Designing a nanobody against a Pantoea cupin domain-containing protein

The target, a cupin domain-containing protein from Pantoea: MKPVLFTAQQQQDLSPWEPIASPLSEPCSMHRAAETEIAQYPGTSMGIWDCTPGIWRRGLMQREYCYFLSGHCFFTPDGGETLEIKAGDSIFFPQQTHGTWDVRETVRKAFFIMGDQPV

The starting nanobody, numbered sequentially along its chain: QVQLVQSGGGLVQAGGSLRLSCAASVRTFSLFLLGWYRQAPGKQRELVADILSETIPGYADSGKGRFTISRDNAKNTVYLQMNRLKPEDTAVYYCHAEFTNKYGESAWGQGTQVTVSS

Folding the sequences together gives this model.
Amino acid sequence: MKPVLFTAQQQQDLSPWEPIASPLSEPCSMHRAAETEIAQYPGTSMGIWDCTPGIWRRGLMQREYCYFLSGHCFFTPDGGETLEIKAGDSIFFPQQTHGTWDVRETVRKAFFIMGDQPV
Amino acid sequence: QVQLVQSGGGLVQAGGSLRLSCAASVRTFSLFLLGWYRQAPGKQRELVADILSETIPGYADSGKGRFTISRDNAKNTVYLQMNRLKPEDTAVYYCHAEFTNKYGESAWGQGTQVTVSS
Repeated sequence: MKPVLFTAQQQQDLSPWEPIASPLSEPCSMHRAAETEIAQYPGTSMGIWDCTPGIWRRGLMQREYCYFLSGHCFFTPDGGETLEIKAGDSIFFPQQTHGTWDVRETVRKAFFIMGDQPV
Repeated sequence: QVQLVQSGGGLVQAGGSLRLSCAASVRTFSLFLLGWYRQAPGKQRELVADILSETIPGYADSGKGRFTISRDNAKNTVYLQMNRLKPEDTAVYYCHAEFTNKYGESAWGQGTQVTVSS
């Protein structure tokens, strides 16, 4: 198996802006991504993601690590305390995370989605 | 490519019950966040409940304690059981599915009217 490089130039090849799928606010948050899959680990990917202000529902079946490059947002897990996230912060989402994003200033994050559960 | 077909709904007296159903045409149903939203005349569409797995539901305050969301992954179907219905529950109810493993893949059902008379 070999390292997978995701270059800065590749990270600038962002998808078109699209509406968030489960919005709770208007105007709806818009998002876009540049992503590369790690074929040797099915469902595993890394990338850059942008999201504009808005409130929306998030469910994750997979673990995800995020490092926030810019922006300001909050994440509230269902039944849990609200987490404030600023540029320079990292967050790890366990599998089956269920909660709400509140994006206040357009965010950019680097993400790593881990396809397989630990044994 | 996800298609959602709703059933259930209709007219019911206050204090009554209804069960909404939503069937999905997908191979990987278990990887979708499923939800029920509603929209009353002149109001924004609002979350009622969503469900990440058969054991991980979430509820908005409006129906908490009265509404139960469930899913049957073997039948590709999500349900909303609505009990002790009030006139303020009158709305068009929409099911929603969002793929959890990537951003962007989602669909809405066609909507069903729920009317609660006093």

All structures and effects described here come from computation, and none from experiment.

What happens when the nanobody takes L33→F in CDR1, P57→T in CDR2, and N101→L and Y103→F in CDR3?

Prediction: Together they are predicted to strengthen binding, and this variant becomes the incumbent. F33 extends the old contact with target H98 to R57, R58 and G59. F103 gives up tyrosine's hydrogen bonds to target R58 and K109, but stays against W49 and R58 and adds H31. T57 only grazes the target, and L101 lies against target Q62 as asparagine did. Elsewhere, binder Q44 gains a hydrogen bond to target E26, while binder K102 loses its salt bridge to target E37. Broader aromatic packing may help, but no single replacement can take the credit.

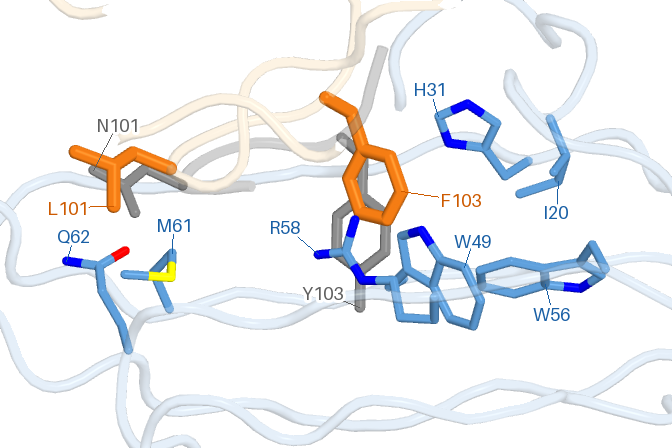
Y103→F and N101→L near target H31, W49, R58 and Q62, with old side chains gray, new ones orange and target residues blue. Throughout, dashed lines are the polar contacts of just the one model drawn; a bond that most other predictions lack is treated as absent in the text.

How does D50→E in CDR2 fare?

Prediction: It is predicted to destabilize the complex severely, leaving no reliable model of the bound state. Binder D50 forms a salt bridge with target R57 and a hydrogen bond with H98, close to the target's negative D78. Glutamate keeps the charge but reaches one carbon farther, so the site probably demands a precisely placed carboxylate.

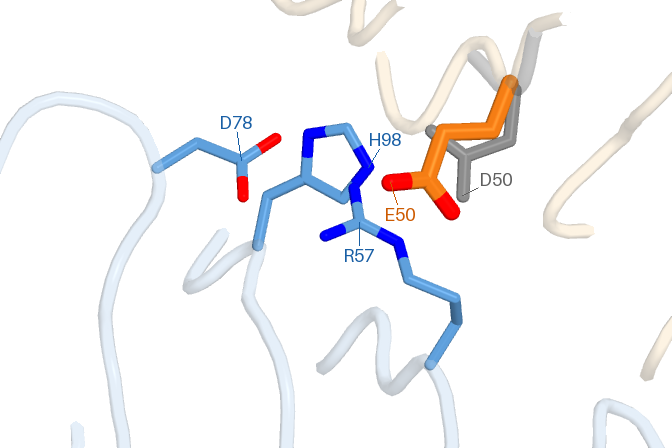
D50→E overlaid on the incumbent's pose, with target R57, D78 and H98.

What does S53→T do in the same loop?

Prediction: This replacement is predicted to boost binding and is carried forward. Serine hardly reaches target Q96, whereas threonine rests against it. The added methyl group plausibly fills a small gap while the hydroxyl is retained.

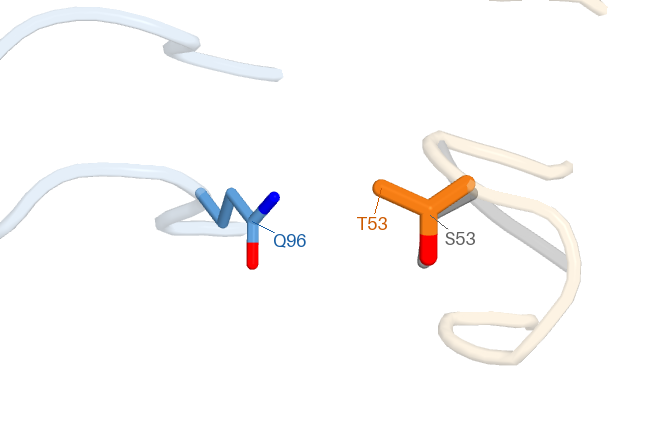
S53→T beside target Q96.

And next door, what of L52→P?

Prediction: Binding is predicted to weaken greatly, and no dependable bound structure emerges. Binder L52 sits against target G59, M61 and Q96. Proline has less reach and constrains the backbone, so it may both vacate that surface and distort CDR2.

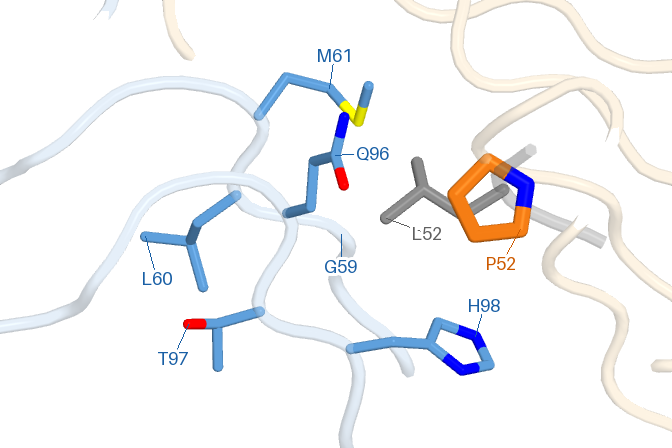
L52→P beside target G59, M61 and Q96.

What follows from G58→D, also in CDR2?

Prediction: The variant is predicted to diminish binding sharply. Glycine lightly brushes target D78 and H98. Aspartate gains a salt bridge to target R57 but presses against the like-charged D78, and binder E98 loses its hydrogen bond to target S22. Repulsion, or the loss of glycine's backbone freedom, may outweigh the new charge pair.

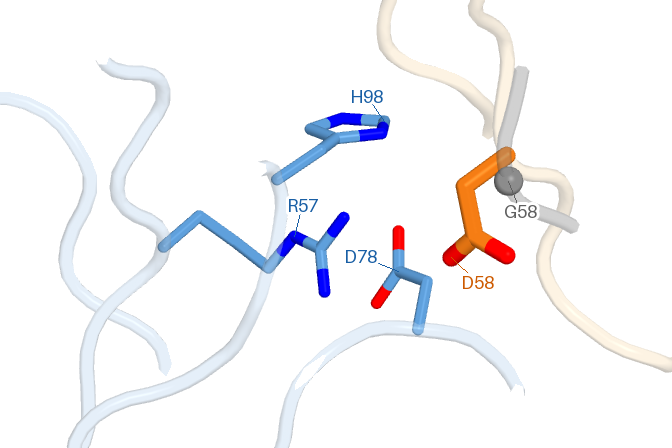
G58→D with target R57, D78 and H98.

What if L101→N restores the original residue in CDR3?

Prediction: Binding is predicted to stay about the same, so the incumbent keeps L101. Either residue lies against target Q62. This suggests that the leucine contributed little to the earlier combined gain.

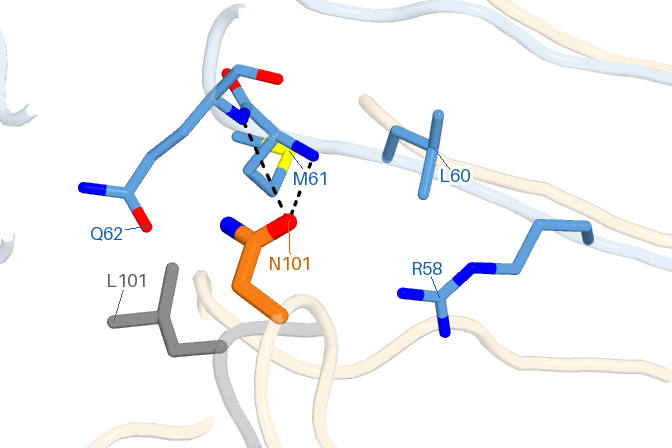
L101→N near target M61 and Q62.

How does the complex respond to T100→M in CDR3?

Prediction: Methionine is predicted to weaken binding. It keeps threonine's contact with target M61 and adds a hydrogen bond between their backbones. These contacts do not explain the loss, though the longer side chain may be awkward to accommodate.

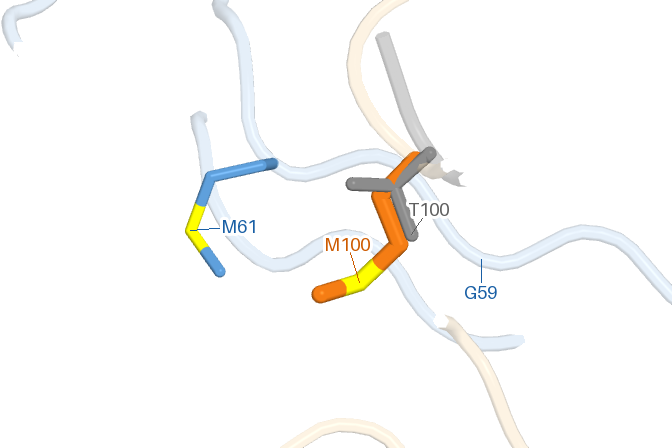
T100→M with target G59 and M61.

What about L52→I in CDR2?

Prediction: The complex is predicted to be strongly destabilized. Isoleucine retains contact with target G59, M61 and Q96 and adds L60 and H98. Farther away, however, binder H96 loses its packing against target S22 and binder E98 its hydrogen bond there, while framework Y37 comes into contact with that serine. Branching closer to the backbone may shift how the whole nanobody sits, so extra local contacts need not mean a better fit.

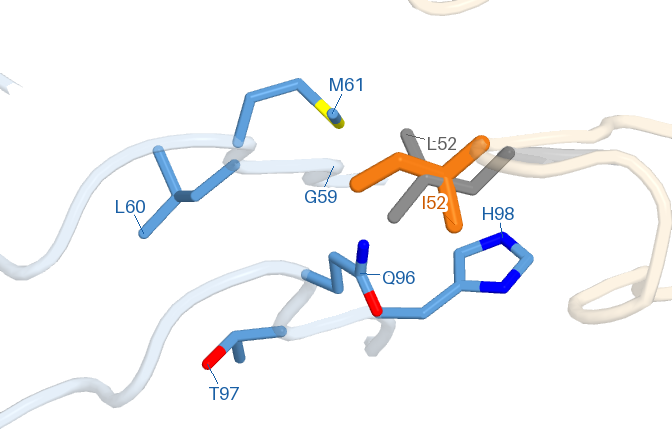
L52→I with target G59, L60, M61, Q96 and H98.

What comes of T100→S in CDR3?

Prediction: Serine is predicted to boost binding greatly, giving a new incumbent. It stays against target M61 and gains a backbone-to-backbone hydrogen bond with it. Binder L101 adds a backbone hydrogen bond to target Q62, K102 a salt bridge to target E35, and T53 contact with target M61, although binder E98 loses a salt bridge to target R58. Methionine also made the bond to M61, so that alone cannot be the explanation. More likely, the smaller side chain lets the whole loop settle against the target.

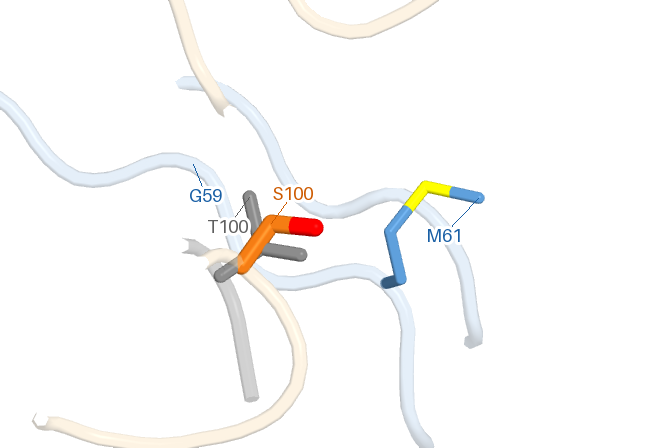
T100→S with target G59 and M61.

Farther along CDR3, what is the effect of S106→Y?

Prediction: Binding is predicted to be essentially unchanged, and S106 stays. The ring lies against target A21, which serine only skims. This added contact, probably at the rim of the interface, seems to be worth little.

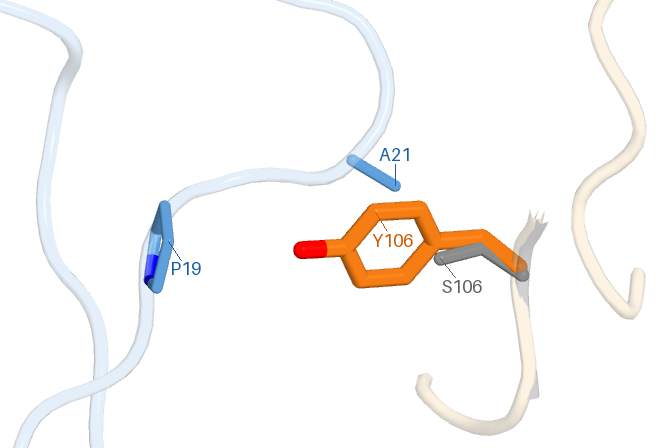
S106→Y near target P19 and A21.

How does F103→P play out in that loop?

Prediction: Proline is predicted to diminish binding drastically. Binder F103 nestles among target I20, H31, W49, W56 and R58, a pocket rich in aromatic surface. Proline makes only faint contact with R58 and I113, presumably leaving most of that pocket empty.

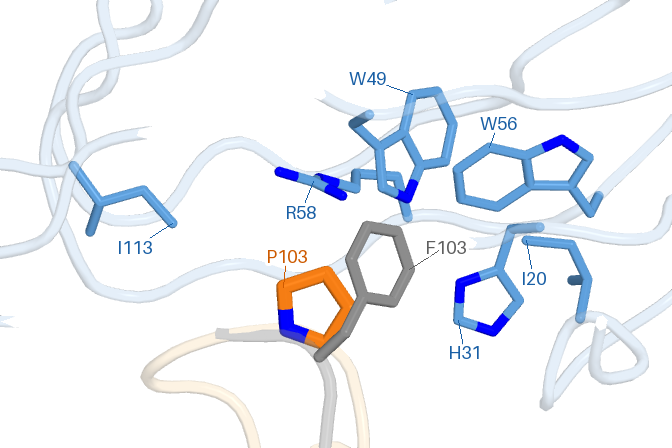
F103→P with target I20, H31, W49, W56, R58 and I113.

What does S100→L bring to CDR3?

Prediction: It is predicted to destabilize the complex markedly. Leucine still touches target M61, but the backbone hydrogen bond there disappears. So do binder L101's hydrogen bond to target Q62 and binder K102's salt bridges to target E35 and E37. As with methionine, bulk seems poorly tolerated, here apparently dislodging the neighboring residues too.

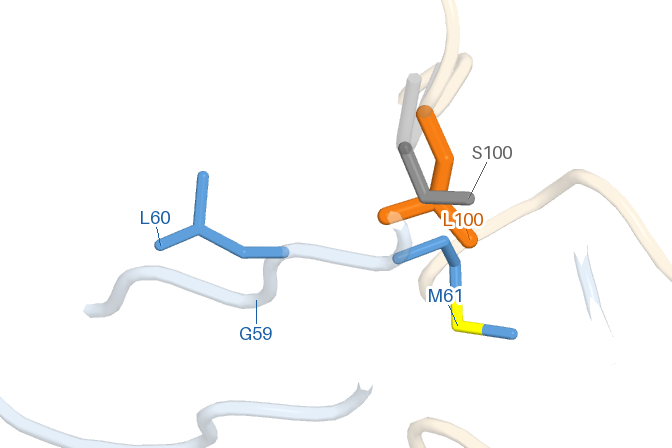
S100→L with target G59, L60 and M61.

Suppose L52→Y and T53→Q in CDR2 come with H96→Y and F103→Y in CDR3. What then?

Prediction: The combination is predicted to weaken binding severely, with no trustworthy pose. In the incumbent, L52 and T53 cover target M61 and Q96, binder H96 hydrogen-bonds to the backbone of target A21, and F103 occupies the pocket. Every replacement is larger, so crowding is plausible, but the blame cannot be apportioned. Tyrosine at 103 did give a bound model in the starting design.

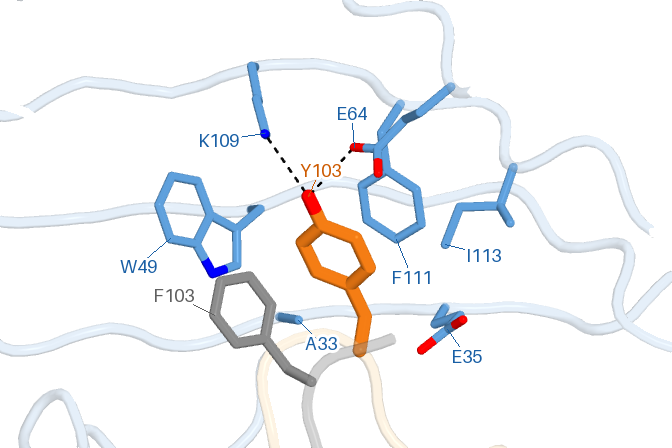
F103→Y with target E35, W49, E64, K109, F111 and I113.

What about F103→L by itself?

Prediction: Leucine is predicted to diminish binding. Of phenylalanine's pocket contacts it keeps only target W49, and binder K102 loses its salt bridge to target E35. Hydrophobicity alone appears insufficient, and a broad, flat ring probably spans this pocket better.

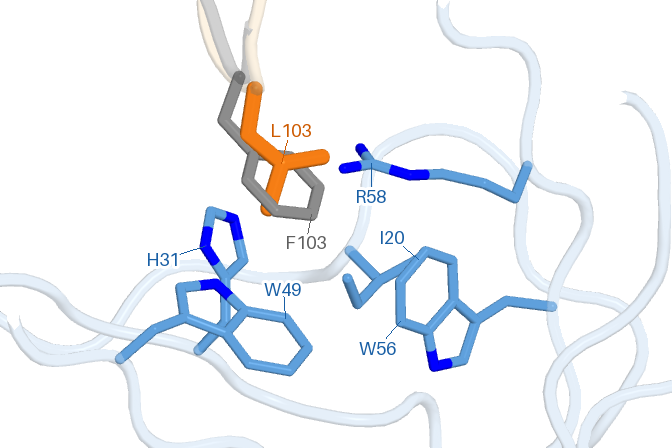
F103→L with target I20, H31, W49, W56 and R58.

Where do D50→L and G58→N in CDR2 lead, alongside L101→M and F103→I in CDR3?

Prediction: They are predicted to destabilize the complex greatly, and its arrangement cannot be modelled with confidence. Leucine cannot reproduce binder D50's polar bonds to target R57 and H98, and isoleucine lacks the ring that faced target W49. Asparagine adds bulk near target D78, while methionine replaces the leucine beside target Q62. Several causes are plausible, and none is isolated.

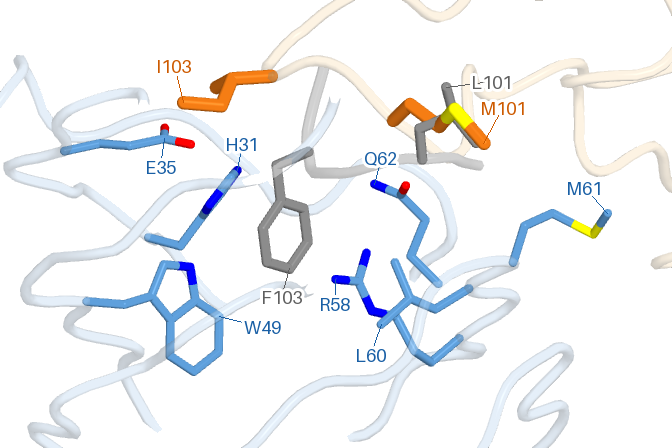
F103→I and L101→M overlaid on the incumbent's pose, with target H31, W49, R58 and Q62.

How does I56→N in CDR2 compare with the incumbent?

Prediction: It is predicted to leave binding much as it was, so I56 remains. Isoleucine rests on target Q96 and H98. Asparagine stays against H98 and hydrogen-bonds to it and to the backbone of Q96. The polar bonds may simply offset the lost nonpolar contact and the cost of shedding water.

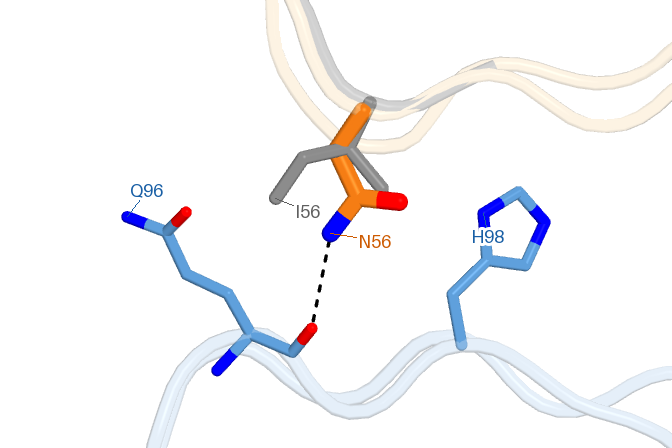
I56→N with target Q96 and H98.

What results from D50→R and I56→L in CDR2, joined by S100→N and L101→R in CDR3?

Prediction: Binding is predicted to be greatly diminished, and no credible docked structure is found. Arginine at 50 would put positive charge where aspartate paired with target R57, and asparagine enlarges the small residue beside target M61. Either could be costly, though neither can be separated from the replacements facing target Q96, H98 and Q62.

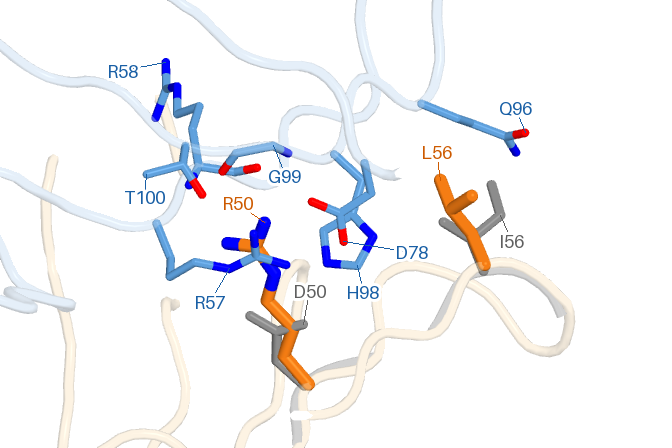
D50→R and I56→L overlaid on the incumbent's pose, with target R57, D78, Q96 and H98.

And L52→H in CDR2, together with E98→R, S100→Y and L101→I in CDR3?

Prediction: This set is predicted to weaken binding drastically, with the bound geometry left uncertain. Histidine puts a polar ring where leucine met target G59 and M61, and arginine replaces the glutamate bonded to target S22. Tyrosine adds bulk at 100, and isoleucine changes the branching beside target Q62. Positions 52 and 100 have already proved sensitive, but the individual effects are unknown.

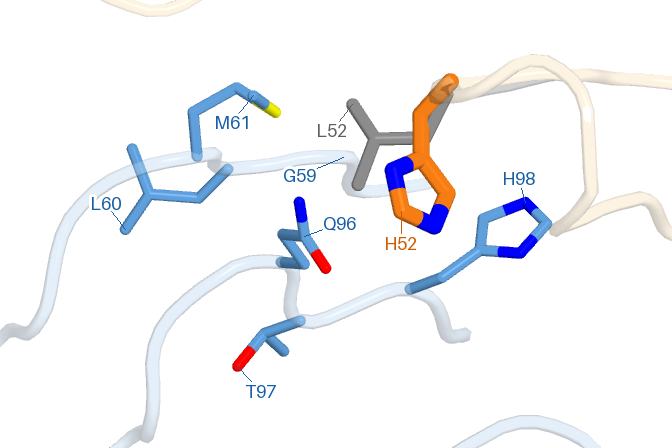
L52→H overlaid on the incumbent's pose, with target G59, M61, Q96 and H98.

What happens with E98→T alone in CDR3?

Prediction: Threonine is predicted to destabilize the complex. It keeps glutamate's contact with target A21 but loses the hydrogen bond to S22, probably for lack of reach. Binder T53 also loses contact with target Q96.

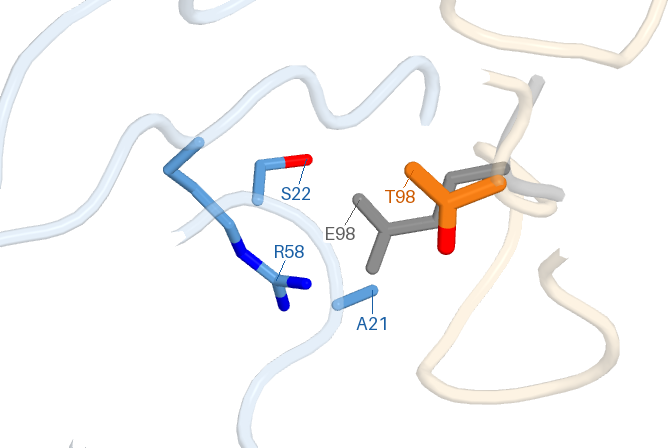
E98→T with target A21, S22 and R58.

The best design overall carries L33→F, S53→T, P57→T, T100→S, N101→L and Y103→F. It is predicted to bind far more strongly than the starting nanobody, with a confidently modelled interface.

Its sequence: QVQLVQSGGGLVQAGGSLRLSCAASVRTFSLFFLGWYRQAPGKQRELVADILTETITGYADSGKGRFTISRDNAKNTVYLQMNRLKPEDTAVYYCHAEFSLKFGESAWGQGTQVTVSS

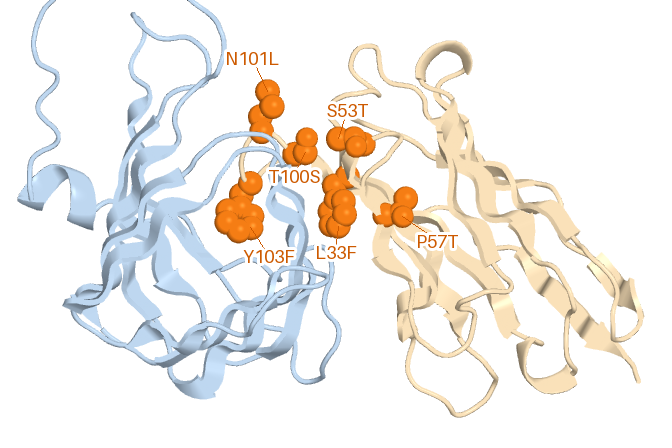
The final complex, with the target pale blue, the binder pale orange and side chains that differ from the start as orange spheres.

What, then, does this target want from a binder? In CDR3, the predictions favor an aromatic ring at 103 for the pocket around target W49, and a small serine at 100, which appears to let the backbone bond to target M61 and Q62 while K102 reaches target E35 and E37. They also favor glutamate at 98 facing target S22. In CDR2, they favor aspartate at 50 against target R57 and H98, leucine at 52 and threonine at 53 over target M61 and Q96, and glycine at 58 near target D78. Binder F33, L47 and H96 also carry contacts, although none was varied alone. Positions 56, 101 and 106 tolerate the single replacements tried.

The predictions argue against bulk at 100, a nonaromatic residue at 103, a longer acid at 50, proline or isoleucine at 52, and an acid at 58. Throughout, they favor side chains that preserve the fit of the surrounding loops over those that merely add a contact.